The problem at this site is how to cover greasy and aromatic side chains, spread over helices and strands, without stranding the charged and polar groups among them. Burying a hydrophobic surface generally pays, while burying a charge or a backbone group without a partner costs. The target is a thioesterase from Alphaproteobacteria, and the binder is a nanobody, numbered sequentially rather than by an antibody scheme. Every structure and outcome here is computed from modelled interfaces, not measured.

Target: MDPVADDFDELGHVNNAVYLKWAQEIAVRHWSLIATPEMKAKWLWVVLRHEIDYRDPILPGDGVIARTWLGAAEGPRFDRFVDIRKPGAARAAASVKSTWVMIDAATRRPKRVGAEIFEAFGVSLSLSPSPGD

Starting nanobody: EVQLVESGGGLVQPGGSLRLSCVGSGRNLFLYDMGWYRQAPGQEPEFLARINPFDGIKYADSVKGRFTISRDLAKSTVYLQMDYLKPEDTAVYYCNAESIITRREAWGQGTQVTVSS

Modelled complex:
Amino acid sequence: MDPVADDFDELGHVNNAVYLKWAQEIAVRHWSLIATPEMKAKWLWVVLRHEIDYRDPILPGDGVIARTWLGAAEGPRFDRFVDIRKPGAARAAASVKSTWVMIDAATRRPKRVGAEIFEAFGVSLSLSPSPGD
Amino acid sequence: EVQLVESGGGLVQPGGSLRLSCVGSGRNLFLYDMGWYRQAPGQEPEFLARINPFDGIKYADSVKGRFTISRDLAKSTVYLQMDYLKPEDTAVYYCNAESIITRREAWGQGTQVTVSS
């Protein structure tokens, strides 16, 4: 993904809030690629919490690579990690942990994350993987 | 608050196609169900299609197979591709956004679609 002009603040750095926008966008994209049409109609997701570390600024002309993977699931909650960095950088520009809550689209109430969700994401073992593993 | 602006309406011959766009501003559309409705003069408003923030889609039976809803979150835009248009598709087409959290709605001003020879 590439930043656009509106993503930069007065100092020419990517606005800190934009990292959260990107983290949400990659999460939705990941879901859209793996969920069936039925799952997409049945399940919604809302963010309970974002935790983000800002490490390096991103400047005009920098490219951006985002990578995402899942963490632990507990009840209706599912953790997600996002690494945002410039191509070739040894360190992340930002690291994000998000706690997502699965919502039944019809009732708008939280629902326990079940086997169909784990299977769709390709996490057939209900283990709580660490970042990077 | 989200503000919606529709575009892409116009005059088209029967059998033709149009693509409507709805651009949202003021807020990220991430937390909104987005949809298209239409109203012809003297008629009740008619639901056409909706897309939720996680790409769940629903169509009215009257337009299935001819209309396709899609979106681009990065551009805050929702589209309605309309194919095989008929004279009875003539109406003002409205974009709607409903927050999945608060249920508050926003409507666009509408765009006229006219299908005639």
């Amino acid at each position: 993904m590439d930043p656009v002009a509106d993503d930069f603040d007065e100092l020419g750095h990517v606005n800190n809030a934009v990292y959260l926008k990107w983290a949400q966008e990659i999460a939705v994209r990941h879901w859209s690629l793996i969920a069936t049409p039925e799952m997409k109609a049945k399940w919604l997701w809302v963010v309970l919490r974002h935790e983000i570390d800002y490490r390096d600024p991103i400047l005009p002309g920098d490219g951006v690579i985002a990578r995402t993977w899942l963490g632990a699931a507990e009840g209706p909650r599912f953790d997600r990690f996002v690494d945002i960095r410039k191509p070739g950088a040894a360190r992340a520009a930002a690291s994000v942990k998000s706690t997502w809550v699965m919502i039944d689209a019809a009732t708008r109430r939280p629902k326990r994350v079940g086997a169909e969700i784990f299977e769709a994401f390709g996490v057939s073992l209900s283990l709580s993987p660490s970042p990077g593993d | 608050e989200v503000q919606l602006v529709e575009s892409g309406g116009g005059l088209v011959q029967p059998g033709g196609s149009l693509r409507l766009s709805c651009v949202g501003s003021g807020r990220n559309l991430f937390l909104y169900d987005m949809g298209w409705y239409r109203q012809a003069p003297g008629q009740e408003p008619e639901f056409l299609a909706r897309i939720n923030p996680f790409d769940g889609i629903k169509y009215a039976d009257s337009v299935k197979g001819r209309f396709t809803i899609s979106r681009d979150l990065a551009k805050s835009t929702v589209y309605l591709q309309m194919d095989y248009l008929k004279p009875e598709d003539t109406a003002v087409y409205y974009c709607n956004a409903e927050s999945i959290i608060t249920r508050r709605e926003a409507w666009g001003q509408g765009t006229q679609v006219t299908v005639s020879s």

At the start, the binder's CDR1 rests F30 on target Q24, V28 and W100, and its D33 forms a salt bridge with target R108. From CDR2, N52, F54 and D55 reach the region around target S32, K40 and L44, while CDR3 meets target V46 and R108. Each variant is built on, and compared with, the best design so far, which I call the working design.

The flag on G56R is a large predicted loss of affinity. Binder G56, in CDR2, only grazes target K40 and A41, and with arginine there the complex cannot be modelled reliably. A long cation beside a lysine may be unwelcome, or the loop may need glycine's backbone freedom.

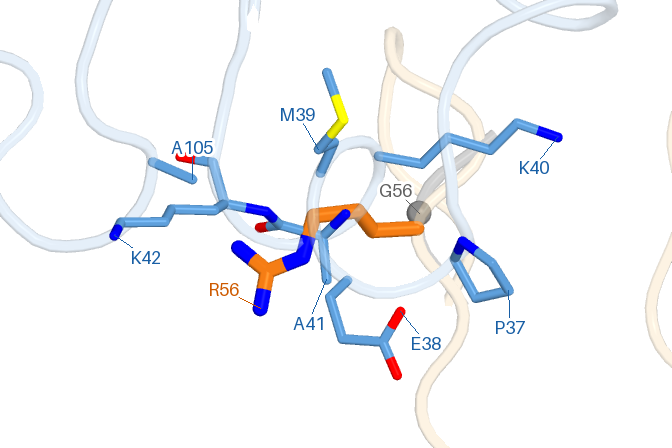
G56R laid onto the earlier pose near target K40 and A41, with the old side chain gray, the new one orange and target residues blue. The close-ups each come from a single predicted structure, whose polar contacts are dashed; the text follows the consensus of the predictions, so the two can differ.

The binder carrying F30R/N52D is predicted to fall far short of the working design. F30 loses the ring that covers target V28 and W100. N52, which hydrogen-bonds to the backbone of target K40 and lies against L44, becomes an acid with no side-chain donor. No dependable pose emerges, and either mutation could be responsible.

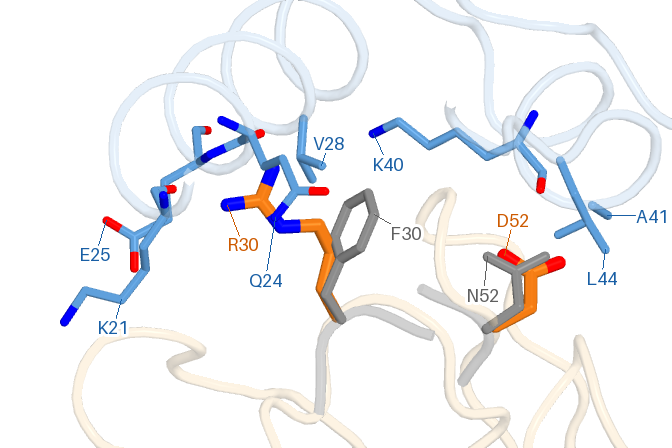
F30R/N52D laid onto the earlier pose, with target Q24, V28, K40 and L44.

For this binder, I101V/R103W is computed to be about neutral. In CDR3, tryptophan still lies against target R108 without arginine's like charge, but the shorter V101 loses hold of target V46. Binder D33's salt bridge also goes, as do F54's backbone hydrogen bond to target W31 and D55's contact with target K40. Gains and losses may cancel, and the working design stays.

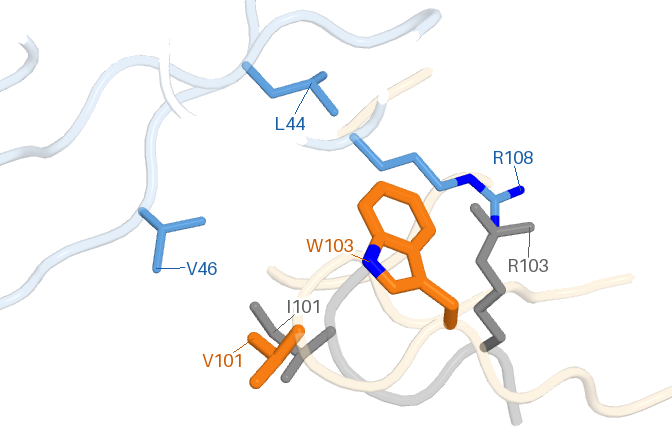
I101V/R103W beside target L44, V46 and R108.

With D33G/G56L built in, the target is expected to find a much looser partner. The pair deletes the carboxylate that meets target R108 and adds bulk next to target K40 and A41. Both are plausible costs, but the model has no trustworthy pose to separate them.

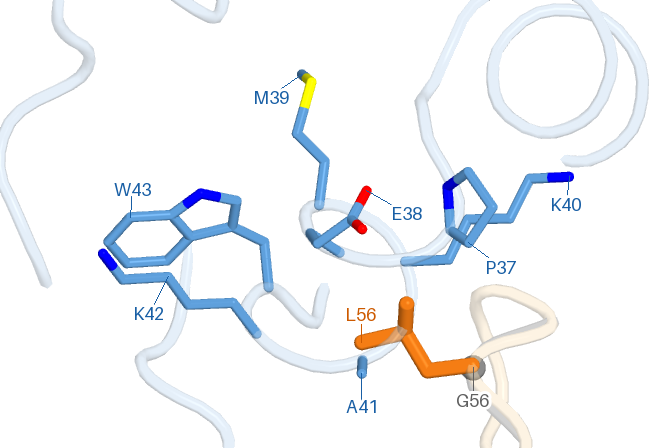
G56L laid onto the earlier pose, near target K40, A41 and K42.

G56A/I100L is flagged for a large predicted drop in affinity. Alanine adds just a methyl to CDR2, and leucine moves a branch on the CDR3 residue whose backbone hydrogen-bonds to target R108. These look like mild changes, yet the binder no longer docks convincingly.

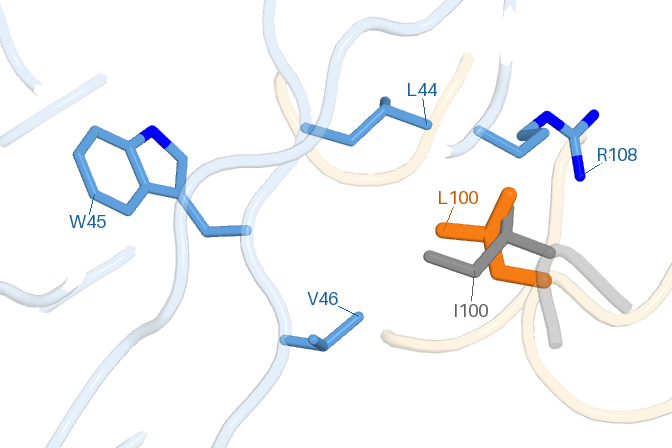
I100L laid onto the earlier pose, with target L44, V46 and R108.

Next is F30T/G56Y, which is modelled to underperform the working design by a wide margin. Threonine is probably too small to span target Q24, V28 and W100 as F30 does, though there is no firm pose to check. Every replacement of binder G56, small or large, has now been part of a heavy predicted loss, which suggests a need for glycine itself. Only G56R tests that alone.

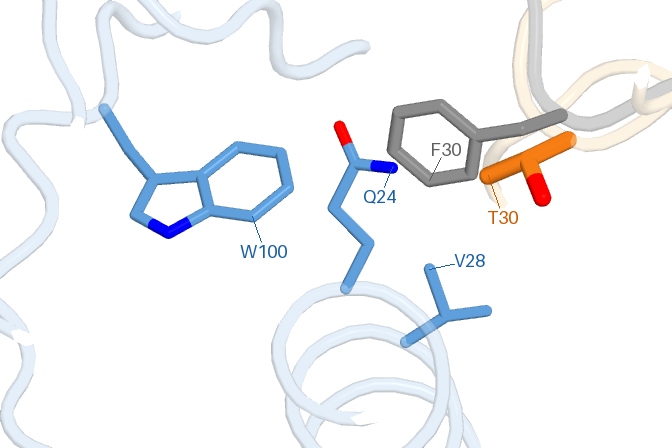
F30T laid onto the earlier pose, against target Q24, V28 and W100.

N52Y/R103D is predicted to hinder binding severely. An acid at binder position 103 looks sensible beside target R108, but it arrives with a bulky ring in place of the compact amide that reaches the backbone of target K40. The pose is unresolved, so any benefit from the charge reversal cannot be judged.

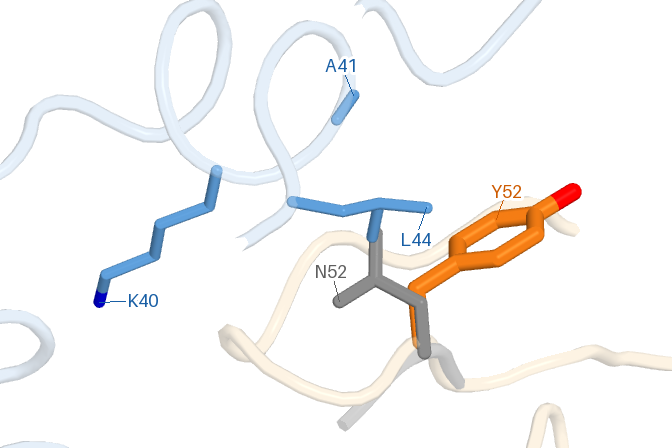
N52Y laid onto the earlier pose, near target K40, A41 and L44.

Put in P53A/F54Y and the target should, by prediction, find a looser partner. Binder P53 only brushes target V28 and L44, whereas F54 nestles among V28, W31, L44, W45 and W100. The pair relaxes the CDR2 backbone and adds a hydroxyl to that ring. With no secure pose, I cannot assign the loss to either.

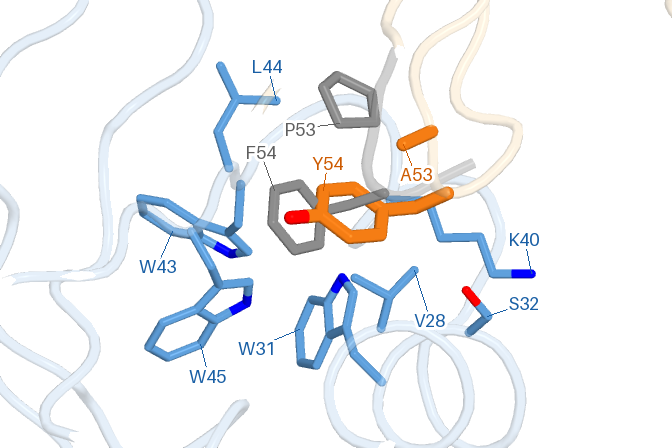
P53A/F54Y among target V28, W31, L44 and W45.

The flag on F54I/I101V is a steep computed loss of affinity. No reliable pose survives. Since I101V was tolerated alongside R103W, suspicion leans toward position 54, where isoleucine keeps the grease but lacks a flat ring to fit between target W31 and L44. That remains an inference from paired mutations.

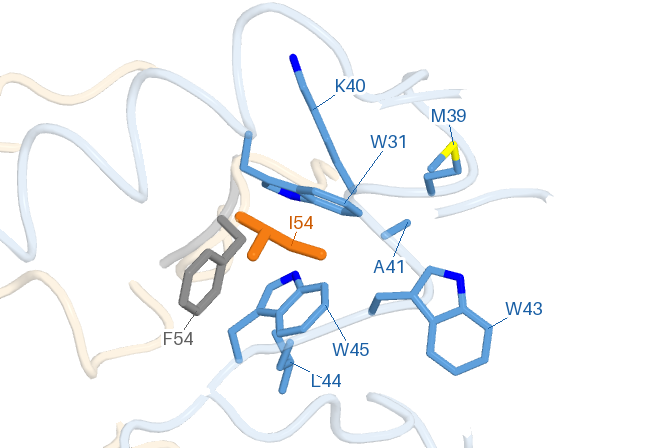
F54I laid onto the earlier pose, with target W31, L44 and W45.

Carrying D55E, the binder roughly matches the working design in predicted binding. The longer CDR2 acid stays against target K40 but gives up the hydrogen bond to S32, while binder I100 gains packing on target R108. That hydrogen bond appears dispensable here. The mutation is not kept.

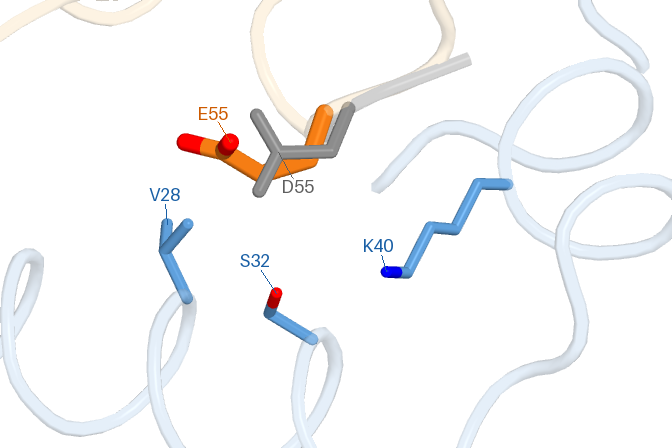
D55E beside target V28, S32 and K40.

I100L on its own is computed to hinder binding. The original contact with target R108 uses the binder's backbone, which leucine also has, so it does not explain the loss or the uncertain pose. Isoleucine's beta branch may help shape CDR3. The drop is smaller than with G56A/I100L, hinting that alanine added its own cost there.

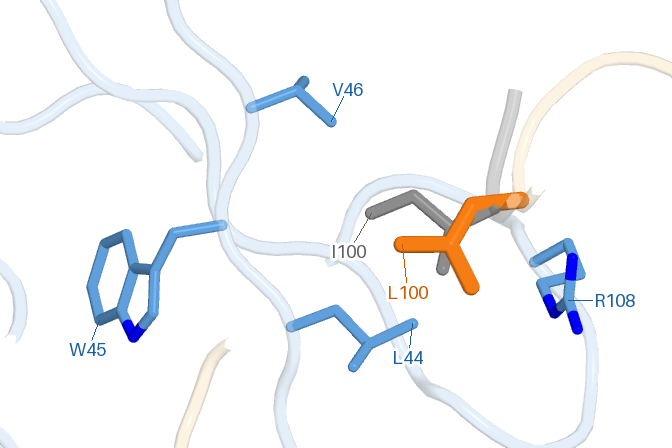
I100L near target L44, W45, V46 and R108.

If P53K goes in, the target is predicted to find a far looser partner. Proline's light touch on target V28 and L44 gives way to a model with no settled placement. Lysine frees the backbone and brings a charge toward hydrophobic residues, and either could upset CDR2.

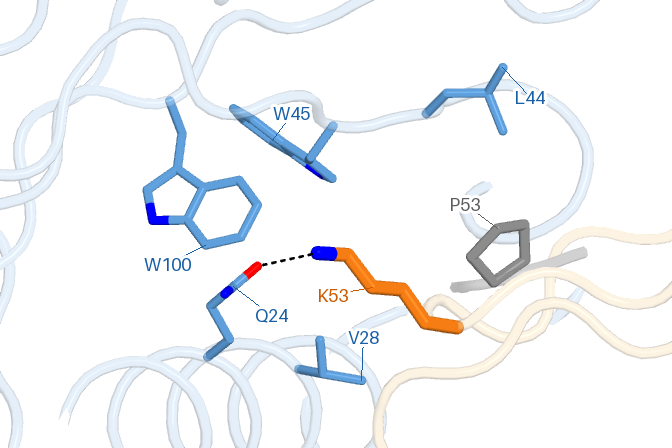
P53K near target V28, L44, W45 and W100.

N28Q is flagged as making little difference to predicted affinity. Binder N28, in CDR1, skims target K21 and Q24, and glutamine skims only Q24. Binder I101 also slips off target V46. Exchanging amides at the rim seems to matter little, and the working design is unchanged.

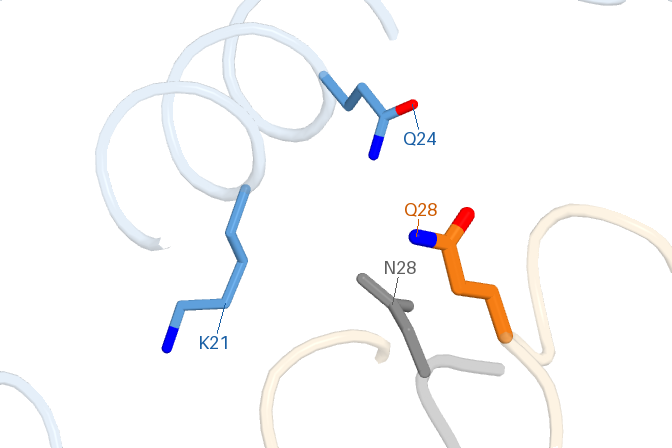
N28Q next to target K21 and Q24.

The N52F/D55G variant is modelled to trail the working design badly. It removes the side chains that hydrogen-bond to the target's K40 backbone and S32, and yields no credible pose. D55E lost the S32 bond harmlessly, which points toward N52, although glycine is a much harsher change than glutamate.

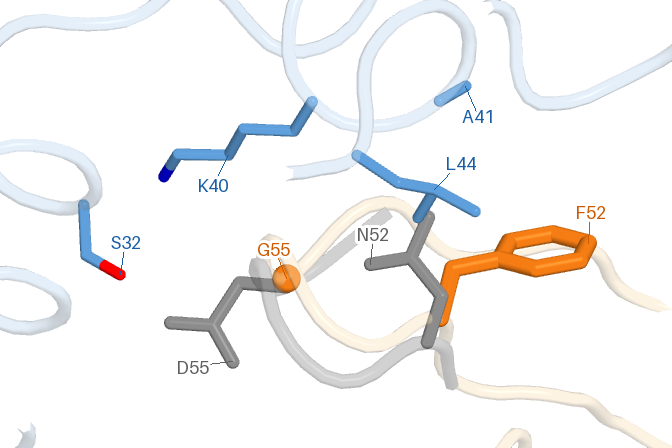
N52F/D55G laid onto the earlier pose, with target S32, K40 and L44.

For this binder, E98W/I101V is predicted to help binding greatly. In CDR3, E98 hardly reaches target R108, whereas tryptophan lies against V46, I103 and R108. An indole suits such a patch, since it can cover aliphatic side chains and also sit against an arginine. V101 leaves target V46 and grazes Q24 and V47.

The whole pose shifts too. Binder F30 moves from target Q24 to E25, and binder L31 takes up Q24. F54 leaves target W100, and its backbone hydrogen bond switches from target W31 to S32. Tryptophan looks like the main contributor, but it is never tested alone. Both mutations enter the working design.

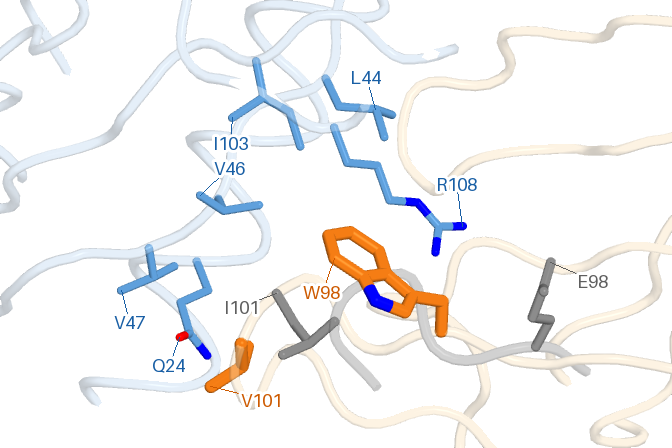
E98W/I101V with target Q24, V46, V47, I103 and R108.

Add D33N/F54W and the target is expected to find a much weaker partner. The salt bridge to target R108 disappears and the binder relocates, with W54 on target W22 and V64, and N33 just reaching V64. Losing the charge, overfilling the space beside target W31, or both could explain the departure.

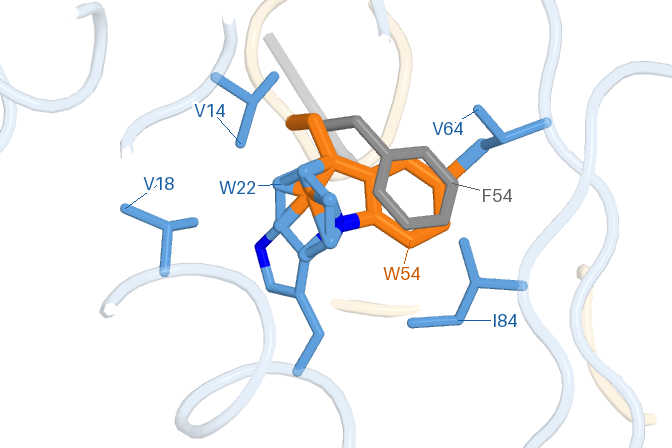
F54W with the old binder laid onto the new pose, near target W22 and V64.

The flag on F54Y alone is a predicted affinity gain. The ring keeps target V28, W31 and L44 and adds K40. The residue now hydrogen-bonds to the backbone of target W45, while the old packing on W45 and backbone bond to S32 are gone. Binder L31 gains target V28, and V101 settles onto target Q24.

Tyrosine plausibly works by keeping the aromatic fit while offering a hydroxyl to the strand's backbone. The same mutation was part of a predicted loss with P53A, but both that companion and the background differ, so either could account for the reversal. F54Y joins the working design.

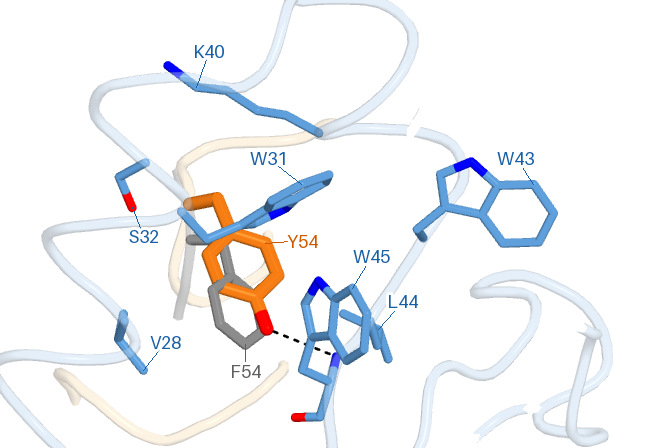
F54Y among target V28, W31, K40, L44 and W45.

With P53L, the binder is computed to underperform the working design. Leucine packs on target V28, where proline only brushed V28, S32 and L44. Binder I100 also gains target W100, and binder E105 forms a salt bridge with target R108. These added contacts do not explain a loss. My inference, consistent with the alanine and lysine variants, is that proline's rigidity matters more.

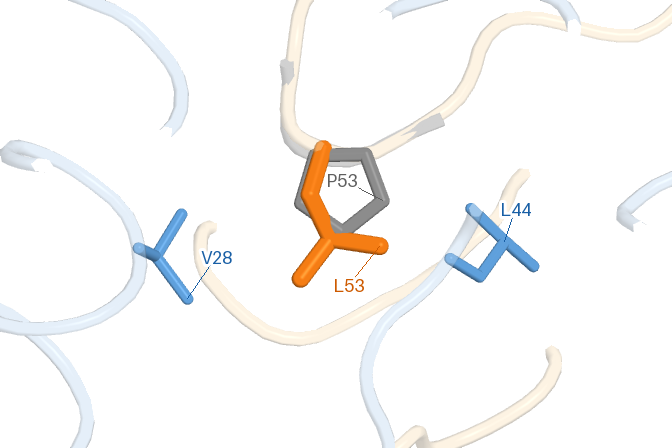
P53L beside target V28 and L44.

The best design overall is therefore F54Y/E98W/I101V, predicted to bind far better than the starting nanobody, with a confidently modelled interface.

Final nanobody: EVQLVESGGGLVQPGGSLRLSCVGSGRNLFLYDMGWYRQAPGQEPEFLARINPYDGIKYADSVKGRFTISRDLAKSTVYLQMDYLKPEDTAVYYCNAWSIVTRREAWGQGTQVTVSS

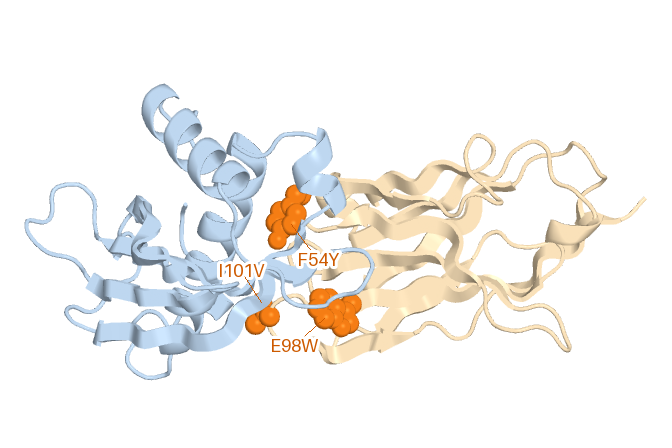
The whole final complex, with the target pale blue, the binder pale orange and the side chains that differ from the start as orange spheres.

The predictions favor aromatic rings on two patches of this target. Tyrosine at binder position 54 sits among target V28, W31 and L44 and bonds to the W45 backbone, while tryptophan at 98 covers target V46, I103 and R108. Binder F30 and L31 add hydrophobic cover along the helix around target V28, and V101 rests on target Q24.

Around those rings, the models favor well-placed polar partners: binder D33 for target R108, and the small amide of N52 for the target's K40 backbone. In the final pose, CDR3 also engages the strand, with I100 packing on target V46 and pairing backbone to backbone with V47, whose backbone also bonds to binder R103. Binder R50 remains near target R108, a like-charge pairing left untested.

The predictions argue against replacing binder P53, G56 or I100, which probably hold the loops in shape. They also disfavor isoleucine or tryptophan at 54, acids or rings at 52, and giving up F30 or D33, although that evidence comes from paired mutations. Conservative swaps at binder positions 28 and 55 appear tolerated but bring no predicted gain.